# Designing a helical minibinder against a DUF4351 protein

The site on this DUF4351 domain-containing protein from Desulfofundulus posed a problem of mixed chemistry. Its helices displayed aromatic and aliphatic side chains between a basic stretch and an acidic one. A binder had to cover the nonpolar surface while accommodating charged groups of both signs, which are costly to remove from water.

Target sequence: MQMTTSWYEKGRAEGRAKGRAEGRVEGKIEAKREVMCKYLARRFGVDSASVQDKVQQLTDMDSLDRVLEQLFAANTLEEARNII

Starting minibinder, 71 residues: SIEEEKEIFLQVIDFILDAIRERVGNPDEETKKKLDELLRKIAKEVRQAKDPQELKKALDKFAEIFKAFLQ

Structure prediction before any mutation:
């Protein structure tokens, strides 16, 4: 995105991700895990705790990204549990 | 609060877009334009949601579009 009206407000999102990522790739992974766990809690409630625990166990970017894509596409908690 | 939920969901959307961009690389201009329009509309609905019910509807729309994209 070149301006604030591009496909994903890249300037704003990149600034936040870059702030964590400038520390290392590990910081970027940690930020994704944290945000995804918050998302699961908000969407599926406390019953998603086991899914959240498994997200916290993902340690490489490729696995995390694949799981994030699948979890976001899940419509129910049972679907989310089956992905992990 | 609703505003915190919006922030979380916008961050998830950004992470998903980042992952797609990493995987696909540099898609053609037509694909970029279609994705940009769809995602901008969804992000606008997320920002404009006034209650958790409206926010959930916006997320359900994004999930449906994303499922189609995964196919």
């Amino acid at each position: 995105m070149q301006m604030t009206t591009s496909w994903y407000e890249k300037g704003r999102a990149e600034g936040r991700a870059k702030g964590r990522a400038e520390g290392r790739v590990e910081g970027k992974i940690e930020a994704k895990r944290e945000v995804m766990c918050k998302y699961l809690a908000r969407r599926f409630g406390v019953d998603s705790a086991s899914v959240q625990d498994k997200v916290q166990q993902l340690t490489d970017m490729d696995s995390l990204d694949r799981v994030l894509e699948q979890l976001f596409a899940a419509n129910t908690l049972e679907e989310a549990r089956n992905i992990i | 609060s609703i505003e915190e939920e919006k922030e979380i969901f916008l961050q998830v959307i950004d992470f998903i877009l980042d992952a797609i961009r990493e995987r696909v690389g540099n898609p053609d201009e037509e694909t970029k334009k279609k994705l940009d329009e769809l995602l901008r509309k969804i992000a606008k609905e997320v920002r404009q949601a006034k209650d958790p019910q409206e926010l959930k509807k916006a997320l359900d729309k994004f999930a449906e579009i994303f499922k189609a994209f995964l196919q």

All structures and outcomes here were computed, and none was confirmed by experiment.

In the starting model, the binder's first helix ran from target Arg42, past Tyr39, Val35 and Phe72, to Asp65 and Glu69. Its third helix met target Arg43, Glu69, Phe72, Ala73 and Asn75. Every mutation was in the binder, and each mutant was made from the best design so far and compared with it.

## 1. Ile8 to Arg

Changing Ile8 to Arg greatly reduced predicted binding. On the first helix, the isoleucine had nestled against target Lys38, Tyr39 and Arg42, whose ring and methylene groups offered nonpolar surface. The mutant could not be placed reliably on the target, so its contacts were unknown. A positive charge among those basic residues probably caused repulsion, and Ile8 was retained.

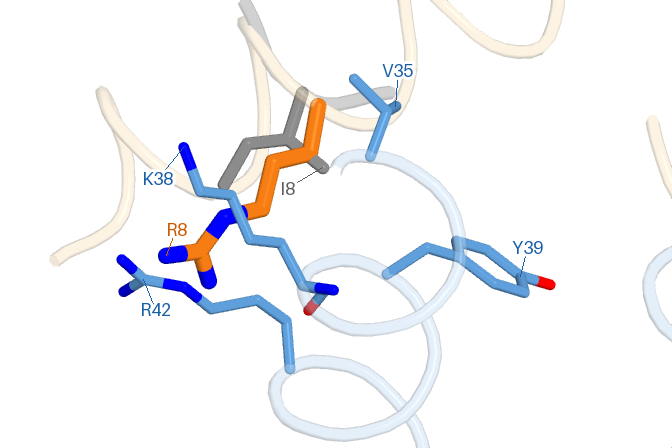
Ile8 to Arg, overlaid on the earlier design's pose, with the old side chain in gray, the new one in orange and target Val35, Lys38, Tyr39 and Arg42 in blue. Only one of the repeated predictions is pictured each time, with dashes for its possible hydrogen bonds; only those that persist from model to model count as bonds in the text.

## 2. Ala19 to Ser

Ala19 to Ser left predicted binding essentially unchanged. The alanine, farther along the first helix, had rested against target Asp65. Serine kept that contact and added a hydrogen bond to target Glu69, while binder Arg21 reached target Trp7 and Gly11. The new hydrogen bond may only have repaid the cost of taking a hydroxyl out of water. The mutation was not carried forward.

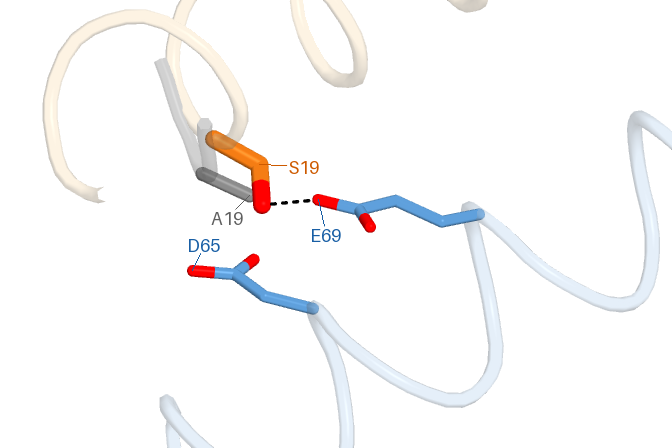
Ala19 to Ser, shown with target Asp65 and Glu69.

## 3. Glu22 to Arg

Glu22 to Arg was favored by the calculation, and this mutant became the best design so far. The glutamate, late in the first helix, had no lasting partner on the target. Arginine lay against target Met61 and formed salt bridges with Asp62 and Asp65, so matching this acidic patch with a positive charge was the likely benefit.

Elsewhere, binder Asp18 paired with target Lys32 but also approached the like-charged target Asp65. The binder's own Lys32 met target Trp7, and binder Phe62 lost contact with target Phe72.

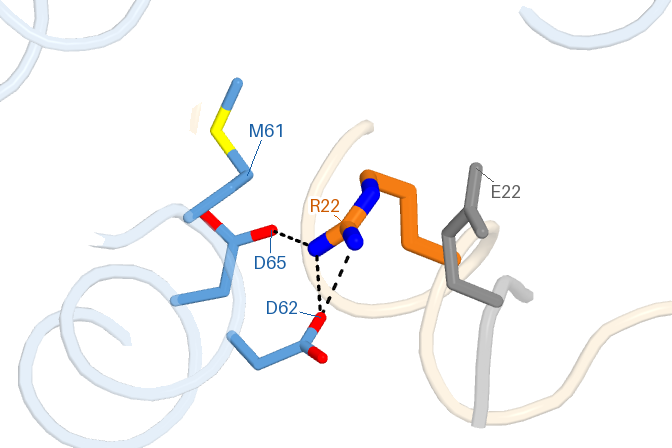
Glu22 to Arg, shown with target Met61, Asp62 and Asp65.

## 4. Glu5 to Asp

Predicted binding improved with Glu5 to Asp, and the mutation was carried forward alongside Arg22. Near the start of the first helix, Glu5 had formed a salt bridge with target Arg42 in the starting model, but in the best design so far it merely leaned on that residue. Aspartate kept the contact and restored the salt bridge. Being one methylene shorter, it may have held its carboxylate in a better position with less flexibility to give up.

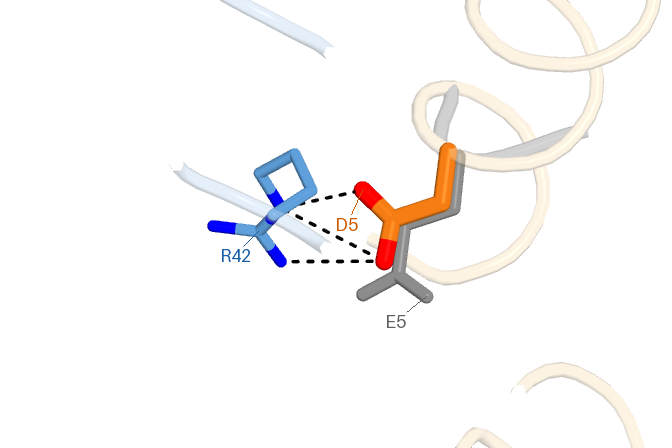
Glu5 to Asp, shown with target Arg42.

## 5. Arg23 to Lys

The calculation strongly disfavored Arg23 to Lys, so the arginine stayed. At this position late in the first helix, either side chain formed a salt bridge with target Glu69. Arginine's flat guanidinium group offers different hydrogen-bond geometry from lysine's amine, but the modelled contacts did not explain so large a loss.

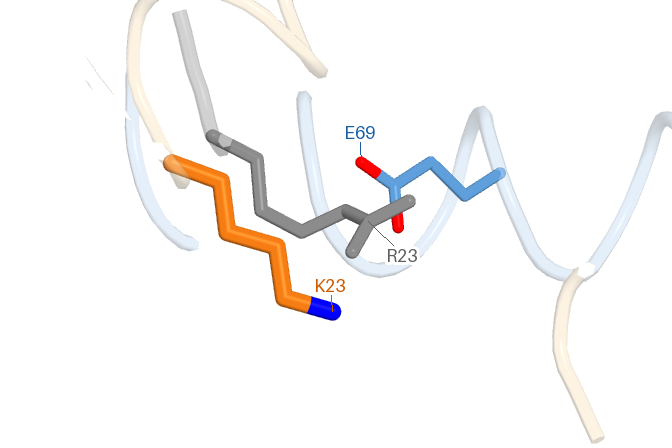
Arg23 to Lys, shown with target Glu69.

## 6. Phe15 to Leu and Ile65 to Lys

Together, Phe15 to Leu and Ile65 to Lys improved predicted binding, and both joined Asp5 and Arg22 in the best design so far. In the middle of the first helix, phenylalanine had covered target Ala31, Lys32 and Val35, and the smaller leucine kept the contacts with Lys32 and Val35. Position 65, on the third helix, did not engage the target before or after.

Binder Asp60 gained a backbone hydrogen bond to target Asn75. Binder Asp18 lost a salt bridge with target Lys28 but also moved away from target Asp65. A better-fitting leucine or relief of that repulsion could have helped, although neither mutation was tested alone.

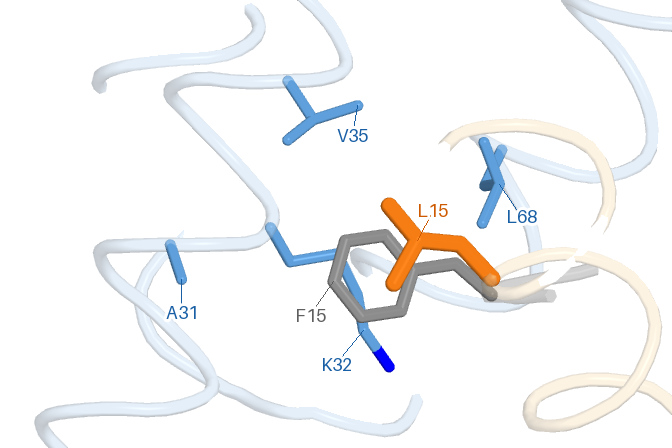
Phe15 to Leu, shown with target Ala31, Lys32, Val35 and Leu68.

## 7. Ile20 to Ala and Lys32 to Arg

The mutant combining Ile20 to Ala with Lys32 to Arg was disfavored by the calculation and set aside. Ile20, on the first helix, had pressed against target Glu69, which alanine only grazed. On the second helix, binder Lys32 had lain against target Trp7, whereas arginine found no stable partner. Either loss of packing could have contributed, and this mutant could not separate them.

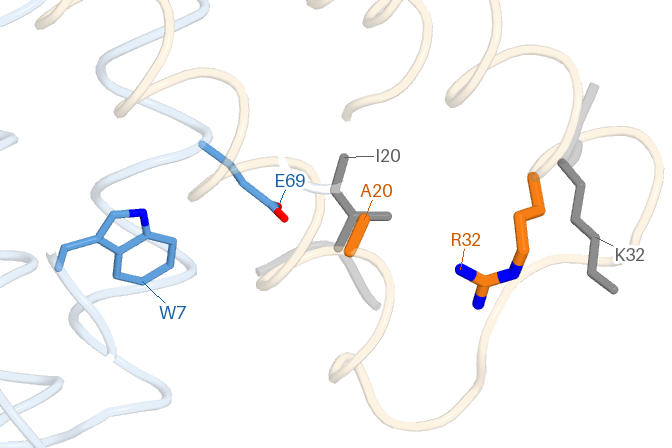
Ile20 to Ala and Lys32 to Arg, shown with target Trp7 and Glu69.

## 8. Glu4 to Val and Arg23 to Lys

With Glu4 to Val and Arg23 to Lys, predicted binding was about the same, and neither mutation was kept. Valine removed the salt bridge from position 4, early in the first helix, to target Arg42. Lysine preserved the bridge to target Glu69, though binder Ile16, Ala19 and Ile20 all lost contact with that residue.

The contacts did not explain why this pair was tolerated when Arg23 to Lys alone had been so costly in mutant 5. The valine may have compensated, or the mutations adopted in mutant 6 may have changed what position 23 needed.

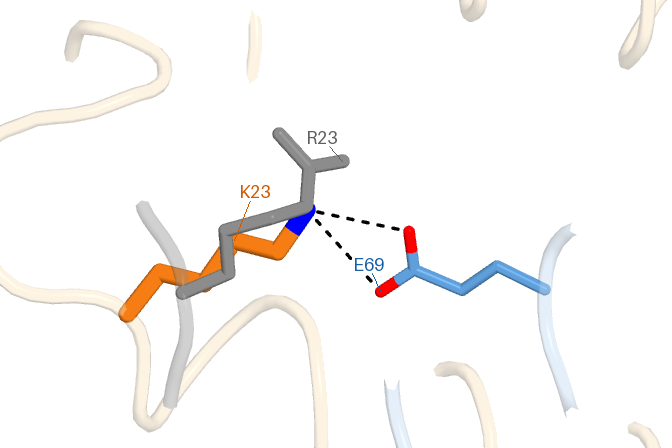
Arg23 to Lys in the double mutant, shown with target Glu69.

## 9. Ile20 to Ala and Leu55 to Met

Pairing Ile20 to Ala with Leu55 to Met reduced predicted binding, and the pair was dropped. Position 20 exchanged its packing against target Glu69 for a backbone hydrogen bond to the same residue. Position 55, on the third helix, had no persistent target contact with either side chain. The mutation shared with mutant 7 made Ala20 the likelier cause, though an indirect effect of methionine remained possible.

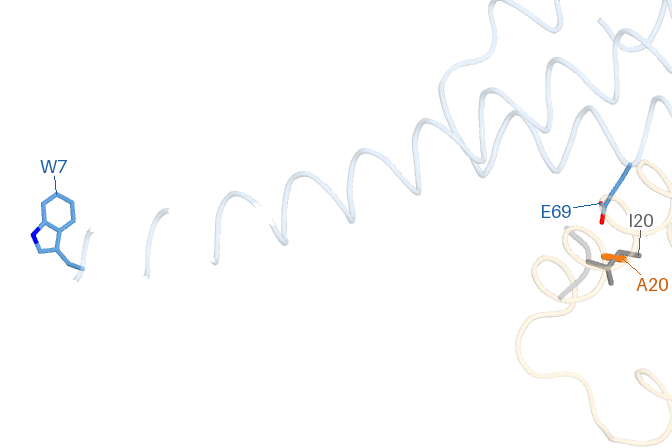
Ile20 to Ala in the double mutant, shown with target Trp7 and Glu69.

## 10. Ser1 to Tyr and Asp60 to Thr

Ser1 to Tyr with Asp60 to Thr was heavily disfavored by the calculation and was not adopted. The terminal serine had only brushed target Arg42, and tyrosine made no lasting contact. On the third helix, Asp60 had supplied a salt bridge to target Arg43 and a backbone hydrogen bond to target Asn75. Neutral threonine scarcely reached either residue. Losing these polar links was the more plausible cause, but the two mutations were not separated.

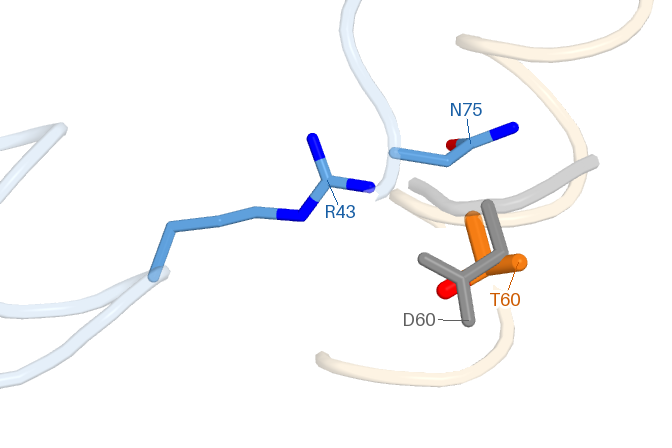
Asp60 to Thr, shown with target Arg43 and Asn75.

## 11. Ile20 to Ala

On its own, Ile20 to Ala reduced predicted binding, so isoleucine remained. Close packing against target Glu69 again dwindled to a marginal touch. This mutation was therefore enough to cause a loss without the partners it had in mutants 7 and 9. A glutamate has nonpolar methylene groups below its charged tip, and alanine was probably too short to cover them.

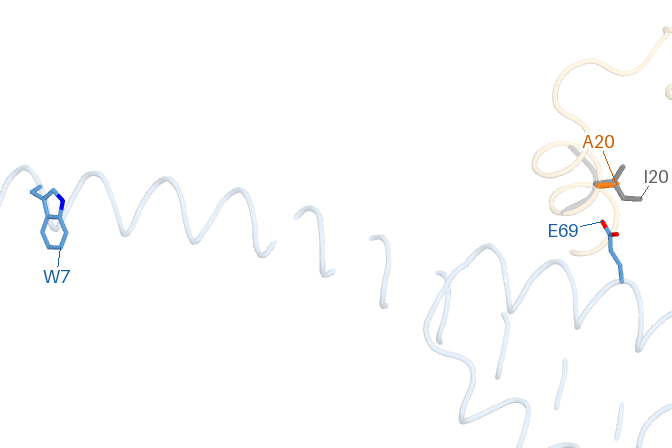
Ile20 to Ala, shown with target Trp7 and Glu69.

## 12. Arg21 to Asn and Leu39 to His

The calculation disfavored Arg21 to Asn combined with Leu39 to His, and both were discarded. From the first helix, Arg21 had stretched across target Trp7 and Gly11 and hydrogen-bonded to the Trp7 backbone. The shorter asparagine lost this hold on the target's loop. Position 39, on the second helix, had no regular target partner in either form.

Binder Val12 gained contact with target Val35, while binder Leu59 parted from target Arg43. The lost loop contacts may have explained the result, but a polar histidine might also have disturbed the binder's own packing.

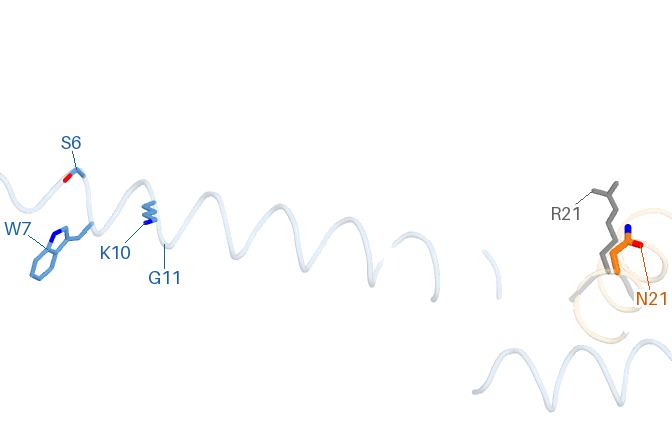
Arg21 to Asn, shown with target Ser6, Trp7, Lys10 and Gly11.

## 13. Ile8 to Val

Predicted binding was effectively unchanged by Ile8 to Val, and the best design so far kept its isoleucine. Valine preserved the contacts with target Lys38, Tyr39 and Arg42, and neighboring binder Phe9 gained one with target Arg43. Taken with mutant 1, this suggested that nonpolar character mattered more at position 8 than isoleucine's extra carbon.

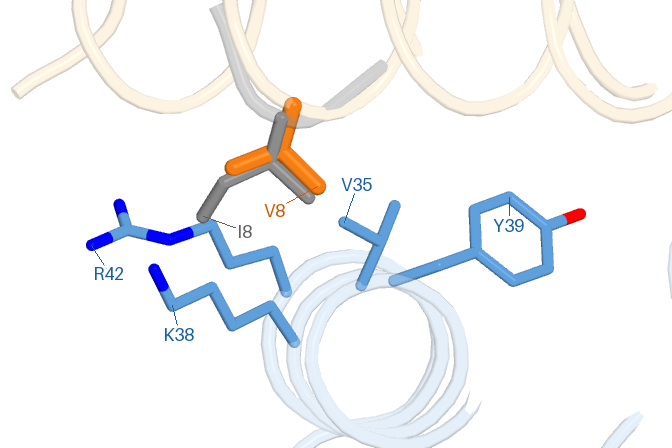
Ile8 to Val, shown with target Val35, Lys38, Tyr39 and Arg42.

## 14. Ile16 to Glu

Ile16 to Glu was disfavored by the calculation and went no further. From the middle of the first helix, isoleucine had sat against target Leu68, Glu69 and Phe72. Glutamate still touched target Glu69 and Phe72, but it brought its negative charge close to that of Glu69. Binder Asp60 also lost its backbone hydrogen bond to target Asn75. Repulsion between the carboxylates, in a partly nonpolar setting, was the probable penalty.

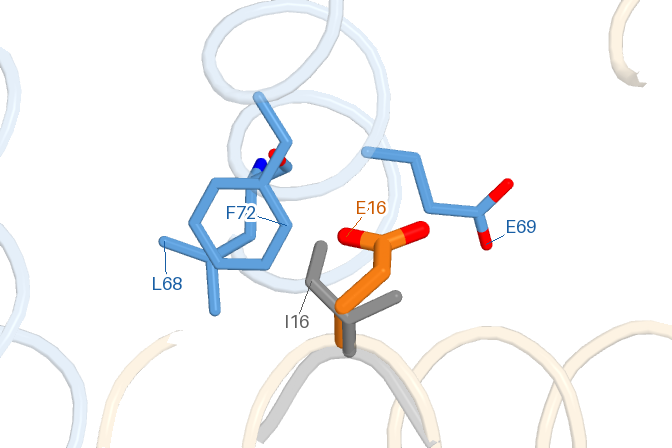
Ile16 to Glu, shown with target Leu68, Glu69 and Phe72.

## 15. Phe66 to Ile

Changing Phe66 to Ile sharply reduced predicted binding, so the phenylalanine was kept. Its ring had projected from the third helix across target Glu69, Phe72 and Ala73, whereas isoleucine made only a glancing contact with Ala73.

Other parts of that helix were affected too. Binder Leu59 shifted from target Arg43 to Phe72, binder Asp60 lost its hydrogen bond to target Asn75, and binder Lys67 lost a salt bridge with target Glu79. The ring's reach and flat shape apparently helped seat the whole helix, which hydrophobicity alone did not achieve.

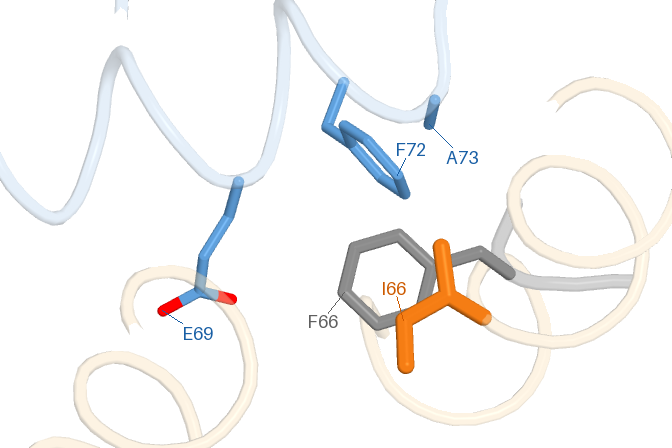
Phe66 to Ile, shown with target Glu69, Phe72 and Ala73.

## 16. Ile16 to Thr

Ile16 to Thr made no appreciable difference to predicted binding and was not carried forward. Threonine, branched like isoleucine but smaller and more polar, kept the contacts with target Glu69 and Phe72 and gave up Leu68. Since glutamate had also lost target Leu68, the comparison pointed toward charge as the problem in mutant 14.

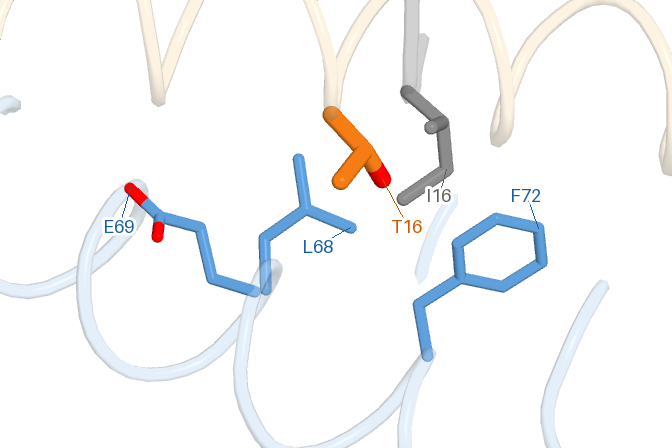
Ile16 to Thr, shown with target Leu68, Glu69 and Phe72.

## 17. Ala43 to Leu and Phe62 to Gln

Predicted binding was reduced when Ala43 to Leu accompanied Phe62 to Gln, and neither was retained. Position 43, on the second helix, made no sustained target contact with either residue. In the best design so far, Phe62 on the third helix again lay against target Phe72, and glutamine lost that aromatic contact.

Binder Ile16 also left target Glu69, while binder Ile20 reached target Trp7 and binder Asp36 engaged target Ser6 and the Trp7 backbone. Poorer coverage of target Phe72 may have outweighed these additions, although crowding from the larger Leu43 could not be excluded.

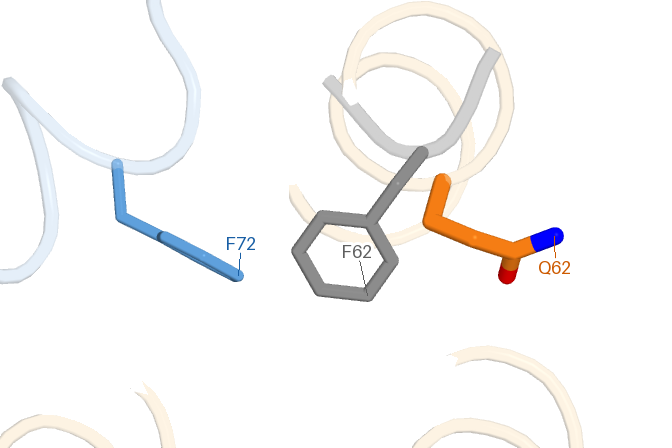
Phe62 to Gln, shown with target Phe72.

## 18. Ala19 to His and Lys67 to Met

The combination of Ala19 to His and Lys67 to Met was strongly disfavored by the calculation and was set aside. Ala19 had fitted against target Asp65 and Glu69, and histidine kept the former contact while hydrogen-bonding to the latter. On the third helix, methionine preserved lysine's contact with target Ala73 but lost its hydrogen bond to Asn75 and its salt bridge with Glu79.

Binder Ile20 and Leu59 parted from target Glu69 and Arg43, respectively, and binder Asp60 lost its bond to target Asn75. Binder Lys56 approached the like-charged target Arg43, while binder Asp36 and Ala63 gained contacts with target Trp7 and Phe72, respectively. Either added bulk at position 19 or the missing charge at position 67 could have driven this rearrangement.

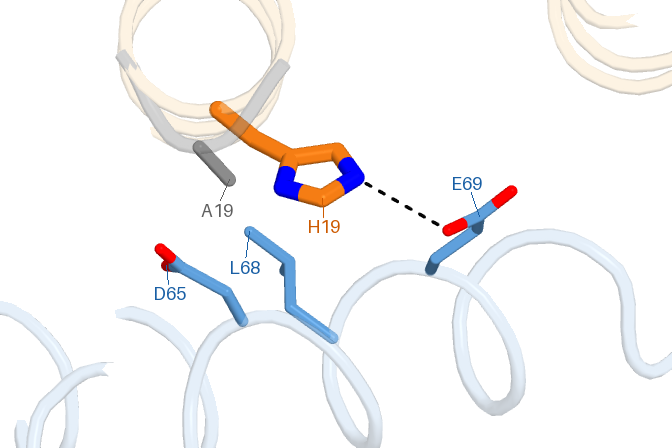
Ala19 to His, shown with target Asp65, Leu68 and Glu69.

## 19. Asp5 to Glu

Asp5 to Glu reduced predicted binding, so aspartate stayed. Glutamate still rested against target Arg42 but no longer formed the salt bridge. This mirrored mutant 4 in a later background and supported the inference that side-chain length determined how well these charges paired.

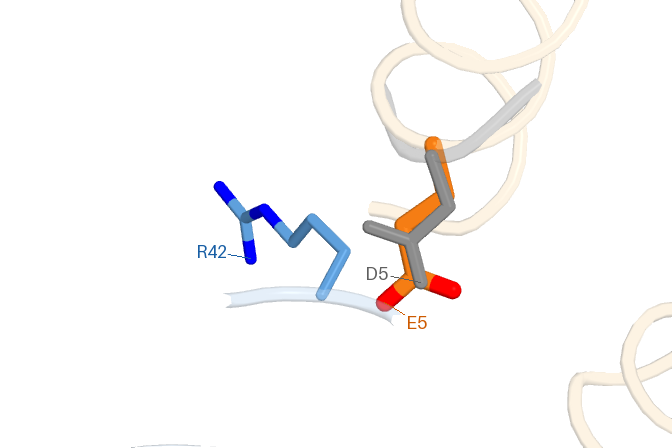
Asp5 to Glu, shown with target Arg42.

## The final design

The best design overall was mutant 6, carrying Glu5 to Asp, Phe15 to Leu, Glu22 to Arg and Ile65 to Lys. Its predicted binding was greatly improved over the start, and its interface was modelled with confidence.

Final sequence: SIEEDKEIFLQVIDLILDAIRRRVGNPDEETKKKLDELLRKIAKEVRQAKDPQELKKALDKFAEKFKAFLQ

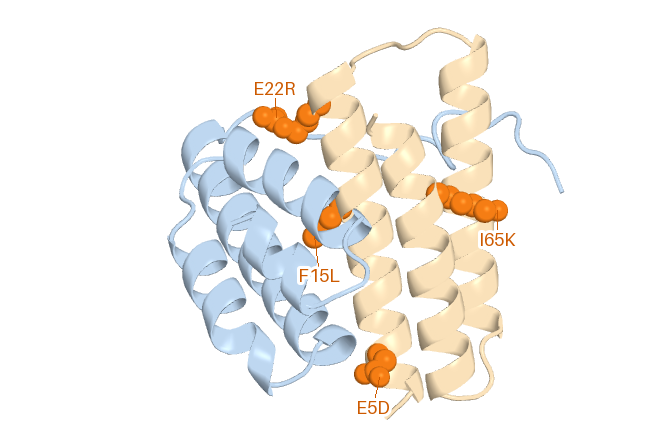
The whole final complex, with the target in pale blue, the binder in pale orange and the side chains that differ from the start as orange spheres.

## What the predictions favored at this site

At the center of the interface, the predictions favored nonpolar packing. This meant a branched aliphatic residue at binder position 8 against target Tyr39 and its basic neighbors, an uncharged one at 16 by target Phe72, isoleucine over alanine at 20, and an aromatic ring at 66. Support for binder Leu15 and Phe62 came only from paired mutations.

Around that center, they favored complementary charges, most clearly a short acidic residue at binder position 5 for target Arg42 and arginine at 22 for target Asp62 and Asp65. Paired mutations also suggested keeping binder Asp60 for target Arg43, binder Lys67 for target Asn75 and Glu79, and binder Arg21 for the target's Trp7 loop. Arginine was the safer choice at 23, opposite target Glu69, although its advantage depended on context.

The changes to avoid, by these calculations, were a positive charge at binder position 8, a negative one at 16, a longer acid at 5, truncation at 20 and loss of the ring at 66.